The site on the bacterial chaperone NapD posed a mixed chemical problem. A helix presented greasy and aromatic side chains among acidic ones, while the neighbouring loop and strand offered polar backbone groups. A binder had to cover the nonpolar surface without burying charges or leaving hydrogen-bonding groups unpaired. Nothing here was measured: all structures and binding effects were computed predictions.

Target sequence: MDISGLIIDTQEGAMDRVAAAVAALDGVEILRTVEPSRLLALVEADGIDPSMQLTEQIWAIPGVAAINLTCHYHDVEGDDDRRAGGAASLVDRIAPGRR

Starting nanobody sequence: QVQLQESGGGLVQPGGSLRLSCAASGSIFSIYIMGWYRQAPGKQRELVAAITSSGLTNYADSVKGRFTISRDNAKNTVYLQMNSLKPEDTAVYYCTAWTYRTFRQYWGQGTQVTVSS

Co-folded model of the target and the binder:
Amino acid sequence: MDISGLIIDTQEGAMDRVAAAVAALDGVEILRTVEPSRLLALVEADGIDPSMQLTEQIWAIPGVAAINLTCHYHDVEGDDDRRAGGAASLVDRIAPGRR
Amino acid sequence: QVQLQESGGGLVQPGGSLRLSCAASGSIFSIYIMGWYRQAPGKQRELVAAITSSGLTNYADSVKGRFTISRDNAKNTVYLQMNSLKPEDTAVYYCTAWTYRTFRQYWGQGTQVTVSS
Repeated sequence: MDISGLIIDTQEGAMDRVAAAVAALDGVEILRTVEPSRLLALVEADGIDPSMQLTEQIWAIPGVAAINLTCHYHDVEGDDDRRAGGAASLVDRIAPGRR
Repeated sequence: QVQLQESGGGLVQPGGSLRLSCAASGSIFSIYIMGWYRQAPGKQRELVAAITSSGLTNYADSVKGRFTISRDNAKNTVYLQMNSLKPEDTAVYYCTAWTYRTFRQYWGQGTQVTVSS
């Protein structure tokens, strides 16, 4: 399990179309929009390589201007309980009260 | 631990062309995105183009159809072919690279592009 919190900056006027394209990606959830041009998104994937492939797909969306990692949780050998608790705690820190 | 070296900037007339190059060196095995930003005096830095290791591209609306980004993964070098240049393209152009393992962004020193008659 690999979970990344991404800050996605958009060019001016592109936030709605970028948000729609991001929300259409399997394994990506928009947690918040921050006016005027910023999305906070969660990427969940089964490993680092699929997570990076999703991030590359986000980079290719017209109107994306930057992507920065705000937090990263990766399940390393032997601790599935910490992964489950860590993922929930990560979401609470990034987007308290998300829908 | 990644160094980026730009080249190819200069002075050109409107309607002209330039090709920028940027070579990455150092700890290059984790670079997954390369790209170009530009900043004109008094303006915010803006994305010009980005390219993924798999070849997916993204362009700013203002340059789409005129600029082409490409990369040579074996040389860790990114190129920006700039055609039909306009005075509003005048800026310092910065090469940048992102690493997937550390998710860090690295910047070159910039190269000046001036489009003027």

Residues were numbered sequentially along each chain, not by an antibody scheme. Every substitution was made in the nanobody and compared with the reference, the best design up to that point.

## Trial 1: position 32

With lysine in place of Tyr32, the variant looked like a worse binder than the reference in the prediction. This CDR1 tyrosine had lain against the target's Met52, Thr55 and Glu56, whereas lysine touched only Met52. A flexible chain probably covered the helix less well than a ring, and new hydrogen bonds from CDR3 did not compensate.

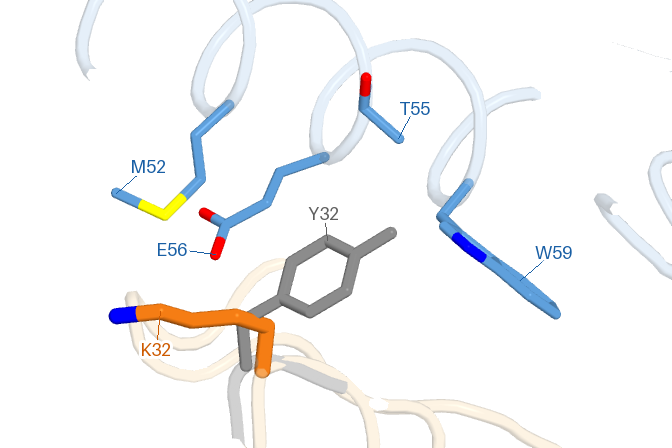
Lysine in place of Tyr32 near the target's Met52, Thr55, Glu56 and Trp59, with the old side chain gray, the new one orange and target residues blue. Throughout, dashed lines are the polar contacts of just the one model drawn; the description keeps to bonds found in a majority of the models.

## Trial 2: position 58

Threonine in place of Asn58 gave a variant predicted to bind far worse. The CDR2 asparagine had hydrogen-bonded to the target backbone at Trp59 and Val64 and rested against Ala60. The variant could not be placed reliably, but the shorter, branched threonine presumably could not reproduce the amide's bonds.

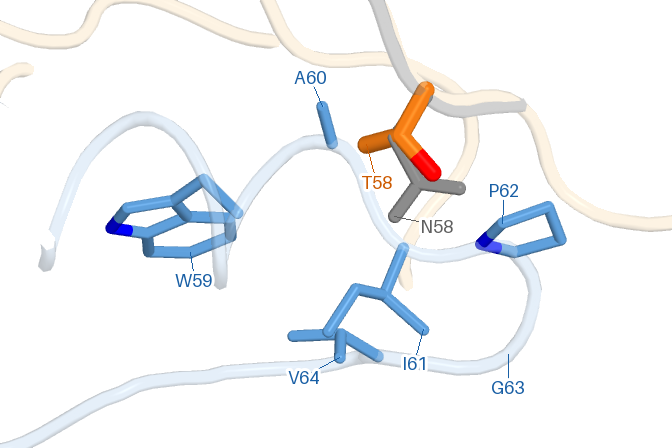
Threonine in place of Asn58, laid onto the earlier design's pose beside target residues Trp59 to Val64.

## Trial 3: position 33

With valine in place of Ile33, the variant won on predicted affinity and became the reference. Both CDR1 side chains touched the target's Trp59, but the binder's Tyr32 now also packed against and hydrogen-bonded to that tryptophan, and its Tyr100 bonded to the target's Ser51. Removing a methyl group may have let the neighbours settle closer.

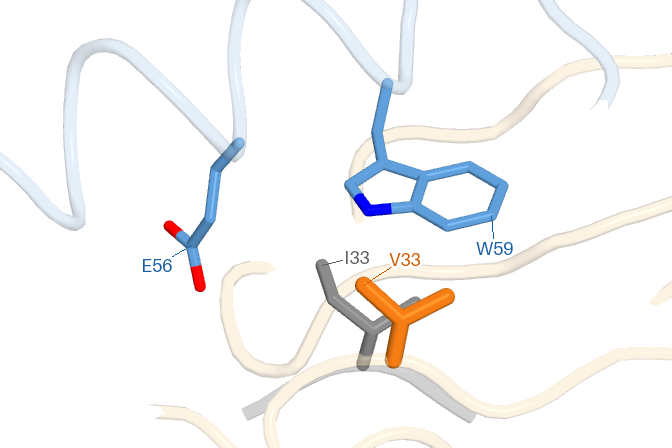
Valine in place of Ile33, with the target's Glu56 and Trp59.

## Trial 4: position 32

Aspartate in place of Tyr32 made predicted binding much weaker. The ring's contacts with the target's Met52, Thr55 and Trp59 disappeared, and the new carboxylate sat close to the target's Glu56. Repulsion between like charges probably compounded the lost packing.

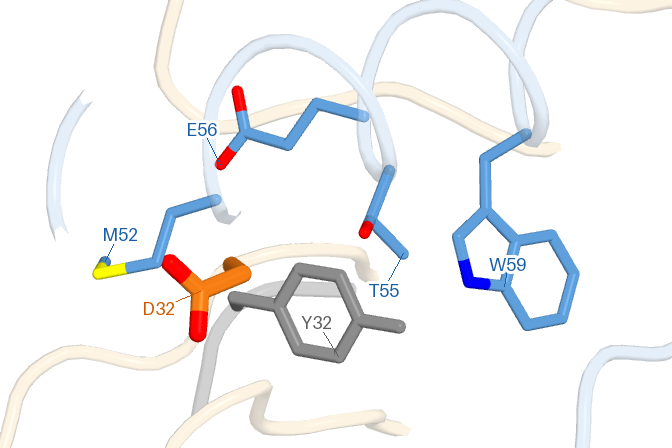
Aspartate in place of Tyr32, with the target's Met52, Thr55, Glu56 and Trp59.

## Trial 5: position 103

After tryptophan was put in place of Phe103, the modelled interface was plausibly more stable, and the substitution was kept. In the reference, this CDR3 phenylalanine had reached only the target's Leu69. The larger indole also covered Leu6 and Asn68, suggesting that the target's strands had surface to spare for a broader ring.

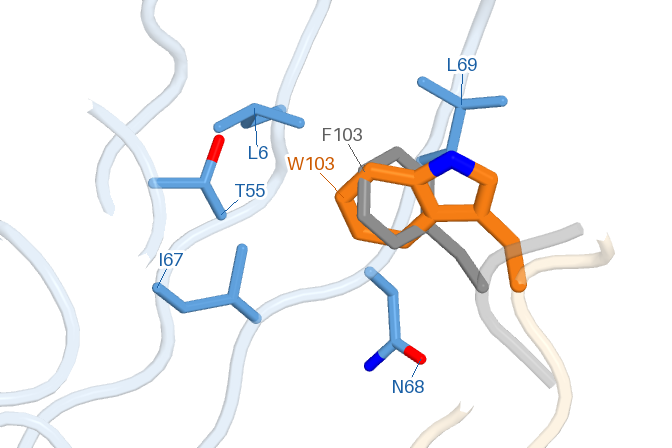
Tryptophan in place of Phe103, with the target's Leu6, Thr55, Ile67, Asn68 and Leu69.

## Trial 6: position 32

Leucine in place of Tyr32 seemed, in the model, to disfavor complex formation. Leucine still met the target's Met52, Thr55 and Glu56 but neither touched nor bonded to Trp59. The binder's Tyr100 also lost its bonds to the helix backbone. Hydrophobicity alone was apparently insufficient here.

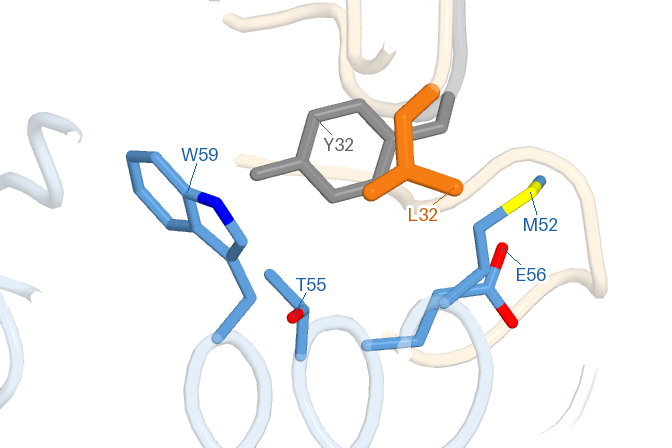
Leucine in place of Tyr32, with the target's Met52, Thr55, Glu56 and Trp59.

## Trial 7: positions 98 and 105

With glutamine in place of Trp98 and leucine in place of Gln105, the variant looked like a better binder in the prediction, and both CDR3 substitutions were carried forward. Position 98 traded packing against the target's Trp59 for a hydrogen bond to the backbone of its Ile67. Position 105 made no lasting target contact before or after. The binder's Leu47 now reached Trp59, and its Asn58 gained a bond to the target's Ile61 backbone. The new bonds offered a plausible explanation, but neither substitution could be credited alone.

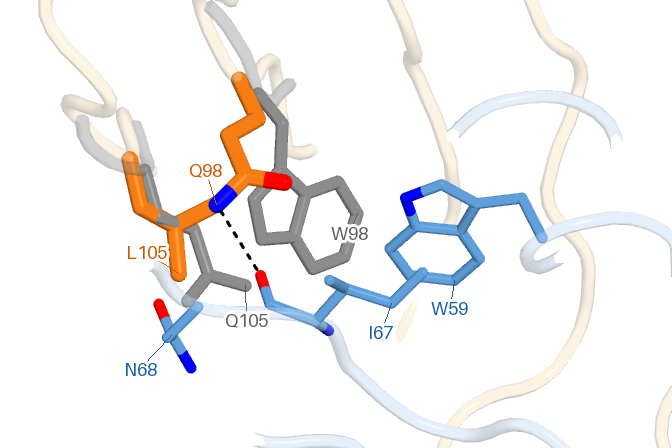
Glutamine in place of Trp98 and leucine in place of Gln105, with the target's Trp59, Ile67 and Asn68.

## Trial 8: position 101

Lysine in place of Arg101 gave a variant predicted to bind about equally, so the reference stood. The CDR3 arginine had formed a salt bridge with the target's Asp49, while lysine found no persistent partner. The bridge probably contributed little, as is common for ion pairs that compete with water.

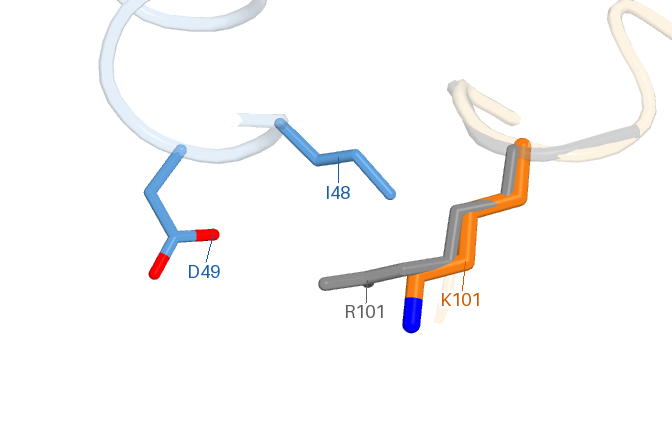
Lysine in place of Arg101, with the target's Ile48 and Asp49.

## Trial 9: positions 58 and 103

With tryptophan in place of Asn58 and threonine in place of Trp103, the variant lost heavily on predicted affinity. No dependable pose emerged. The substitutions removed both the amide that gripped the target's loop and the ring that covered its Leu6, Ile67, Asn68 and Leu69. Either loss might have been decisive.

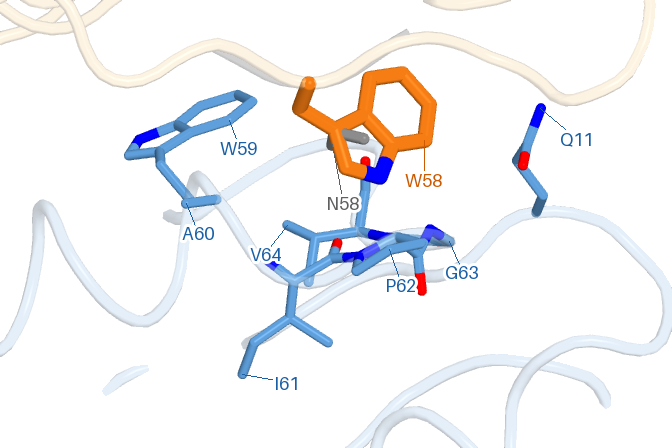
Tryptophan in place of Asn58, laid onto the earlier design's pose beside the target's Gln11 and Trp59 to Val64.

## Trial 10: positions 52 and 103

Proline in place of Thr52, together with arginine in place of Trp103, made predicted binding much weaker. The binder's Thr52 had leaned on the target's Glu56, and its Trp103 on the largely nonpolar strand patch. Proline could have distorted CDR2, and arginine brought charge to that patch, but the variant's position was too uncertain to confirm either idea.

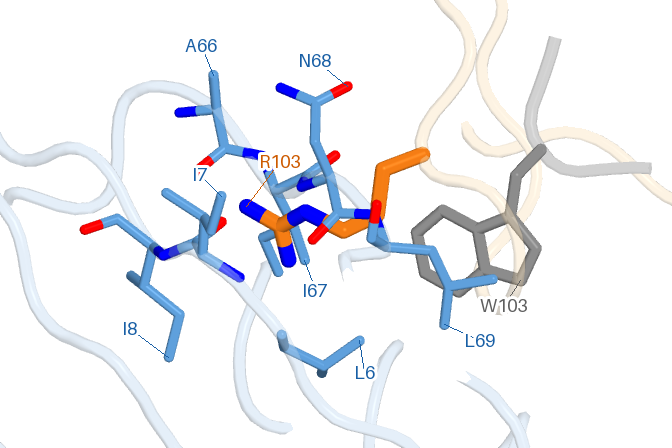
Arginine in place of Trp103, laid onto the earlier design's pose beside the target's Leu6 to Ile8 and Ala66 to Leu69.

## Trial 11: positions 32 and 98

With phenylalanine in place of both Tyr32 and Gln98, the modelled interface was plausibly far less stable. The binder's Phe32 kept the helix packing but had no hydroxyl to bond to the target's Trp59. Its Phe98 only grazed Trp59 and Ile67, giving up the backbone bond. Both polar losses may have mattered.

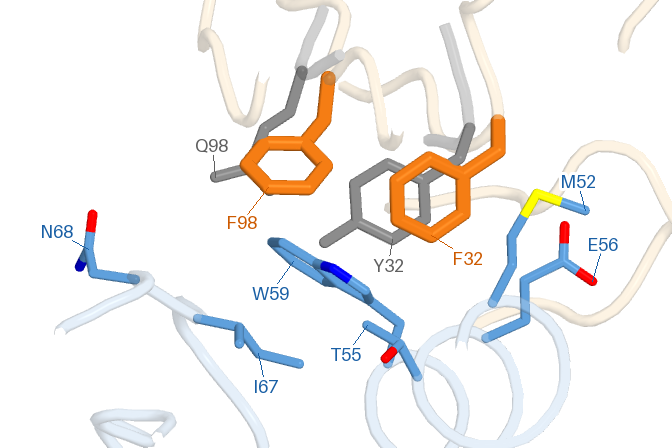
Phenylalanine in place of Tyr32 and Gln98, with the target's Met52, Thr55, Glu56, Trp59, Ile67 and Asn68.

## Trial 12: position 32

Isoleucine in place of Tyr32 seemed to disfavor formation of the predicted complex. Like leucine, it lay against the target's Met52, Thr55 and Glu56 but missed Trp59. The binder's Gln98 picked up a hydrogen bond to that tryptophan, apparently without making up for the missing phenol.

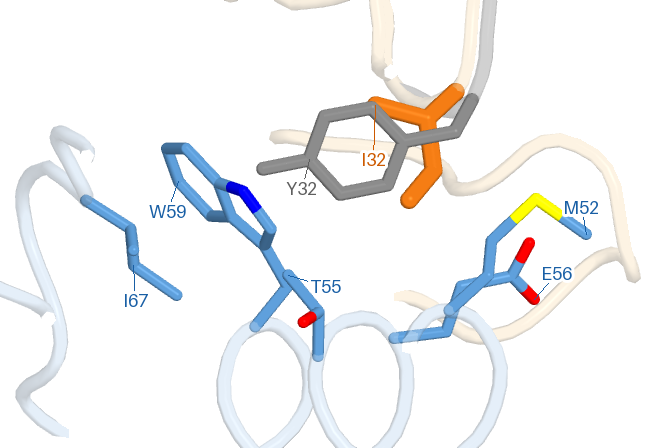
Isoleucine in place of Tyr32, with the target's Met52, Thr55, Glu56, Trp59 and Ile67.

## Trial 13: position 53

With proline in place of Ser53, the variant looked like a worse binder in the model. The CDR2 serine had hydrogen-bonded to the target's Glu56, which proline, lacking a donor, merely brushed. The binder's Thr52 and the backbone of its Ser54 gained bonds to Glu56, but its Tyr32 lost its bond to Trp59 and some helix packing. The cost may therefore have spread into CDR1.

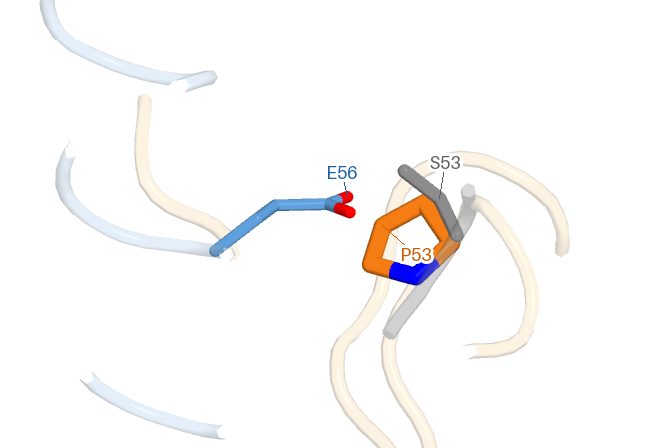
Proline in place of Ser53, with the target's Glu56.

## Trial 14: positions 33 and 58

Isoleucine in place of Val33, with histidine in place of Asn58, gave a variant predicted to bind far worse. The earlier contacts, valine on the target's Trp59 and asparagine on its loop backbone, could not be followed because the pose was unreliable. Isoleucine had been compatible with a defined pose in the starting design, so histidine was the likelier cause.

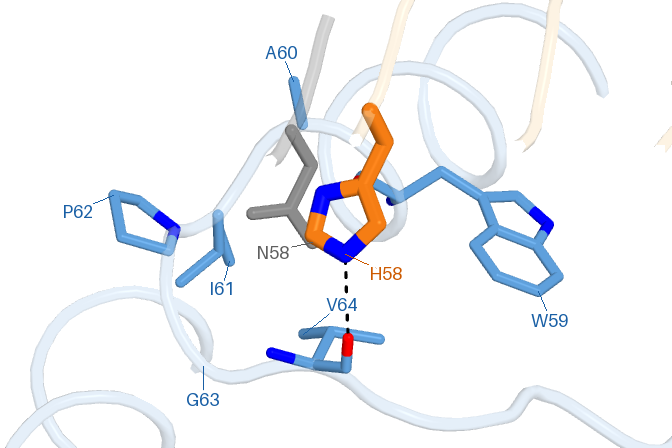
Histidine in place of Asn58, with target residues Trp59 to Val64.

## Trial 15: positions 98 and 103

With tryptophan in place of Gln98 and phenylalanine in place of Trp103, the variant lost on predicted affinity. Position 98 returned to packing against the target's Trp59 instead of bonding to Ile67, and position 103 reached only Leu69. These reversions supported the two CDR3 choices jointly and showed that the binder's Leu105 could not sustain the predicted gain alone.

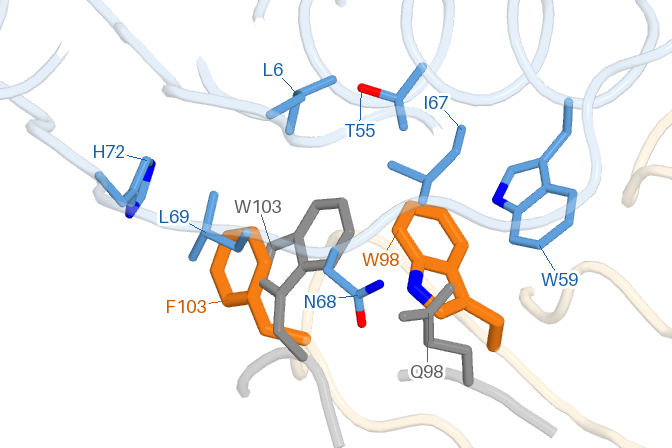
Phenylalanine in place of Trp103 and tryptophan in place of Gln98, with the target's Leu6, Thr55, Trp59, Ile67 to Leu69 and His72.

## Trial 16: position 98

Valine in place of Gln98 made predicted binding much weaker. The bond to the target's Ile67 backbone vanished, valine hardly reached Trp59, and the binder shifted, with its Asn58 losing the bond to the target's Ile61. Valine seemed to offer neither glutamine's hydrogen bonding nor the bulk with which tryptophan had once occupied this space.

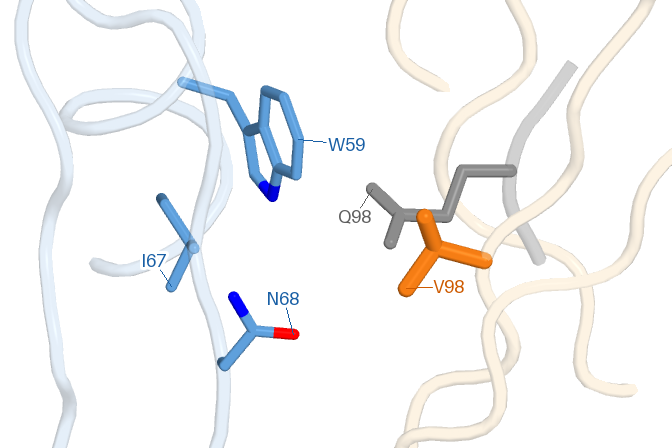
Valine in place of Gln98, with the target's Trp59, Ile67 and Asn68.

## Trial 17: positions 32 and 101

With leucine in place of Tyr32 and glycine in place of Arg101, the modelled interface was plausibly less stable. Leucine again missed the target's Trp59, and glycine abandoned the salt bridge to its Asp49. Leucine alone had been unfavorable on an earlier reference, so it might have explained this result, leaving glycine's effect unresolved.

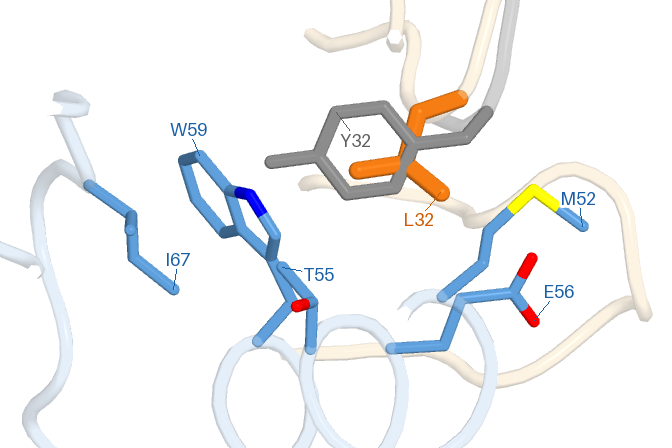
Leucine in place of Tyr32, with the target's Met52, Thr55, Glu56, Trp59 and Ile67.

## Trial 18: positions 32 and 33

Phenylalanine in place of Tyr32, with threonine in place of Val33, seemed to strongly disfavor complex formation in the model. Phenylalanine retained the ring's packing but lost the hydrogen bond to the target's Trp59, while threonine kept valine's contact and bonded to Trp59 itself. Such modest changes in contacts did not explain so large a drop.

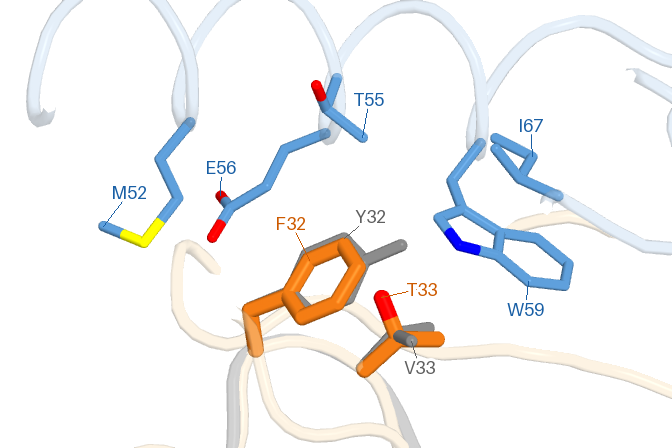
Phenylalanine in place of Tyr32 and threonine in place of Val33, with the target's Met52, Thr55, Glu56, Trp59 and Ile67.

## Trial 19: position 100

With glutamate in place of Tyr100, the variant looked like a far worse binder in the prediction. This CDR3 tyrosine had covered the target's Ile48, Met52 and Thr55 and hydrogen-bonded to Ser51 and the helix backbone. Glutamate retained only contact with Met52. A carboxylate was probably ill suited to nonpolar surface on an already acidic helix.

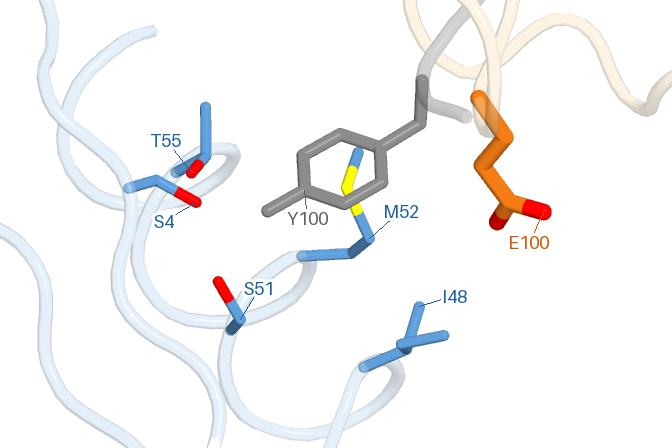
Glutamate in place of Tyr100, with the target's Ser4, Ile48, Ser51, Met52 and Thr55.

## The resulting design

The best design was the reference established in trial 7, carrying Val33, Gln98, Trp103 and Leu105. It was predicted to bind far better than the starting nanobody, with a confidently modelled interface.

Final sequence: QVQLQESGGGLVQPGGSLRLSCAASGSIFSIYVMGWYRQAPGKQRELVAAITSSGLTNYADSVKGRFTISRDNAKNTVYLQMNSLKPEDTAVYYCTAQTYRTWRLYWGQGTQVTVSS

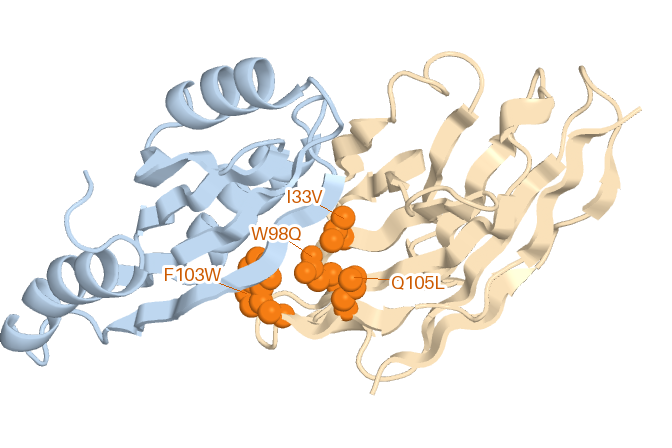
The whole final complex, with the target pale blue, the binder pale orange and side chains that differ from the start as orange spheres.

## What the site favored

The predictions favored broad aromatic coverage combined with well-placed, neutral hydrogen bonds. Along the target's helix, that meant tyrosines at binder positions 32 and 100, with the smaller valine at 33 against the target's Trp59. Over the target's Leu6 and Ile67 to Leu69, it meant tryptophan at binder position 103.

Target backbone groups were best served by amides: the binder's Asn58 at the loop and Gln98 at Ile67. Every variant that replaced Asn58 lost a reliable pose. The target's Glu56 was met by small hydroxyl donors, the binder's Ser53 and Ser54. The salt bridge from the binder's Arg101 appeared dispensable, and the role of its Leu105 remained unknown. Its framework contacts through Tyr37, Leu47 and Asp61 were never tested.

The predictions argued against acidic residues at binder positions 32 and 100, lysine or aliphatic residues at 32, proline at 53, and a small nonpolar side chain at 98.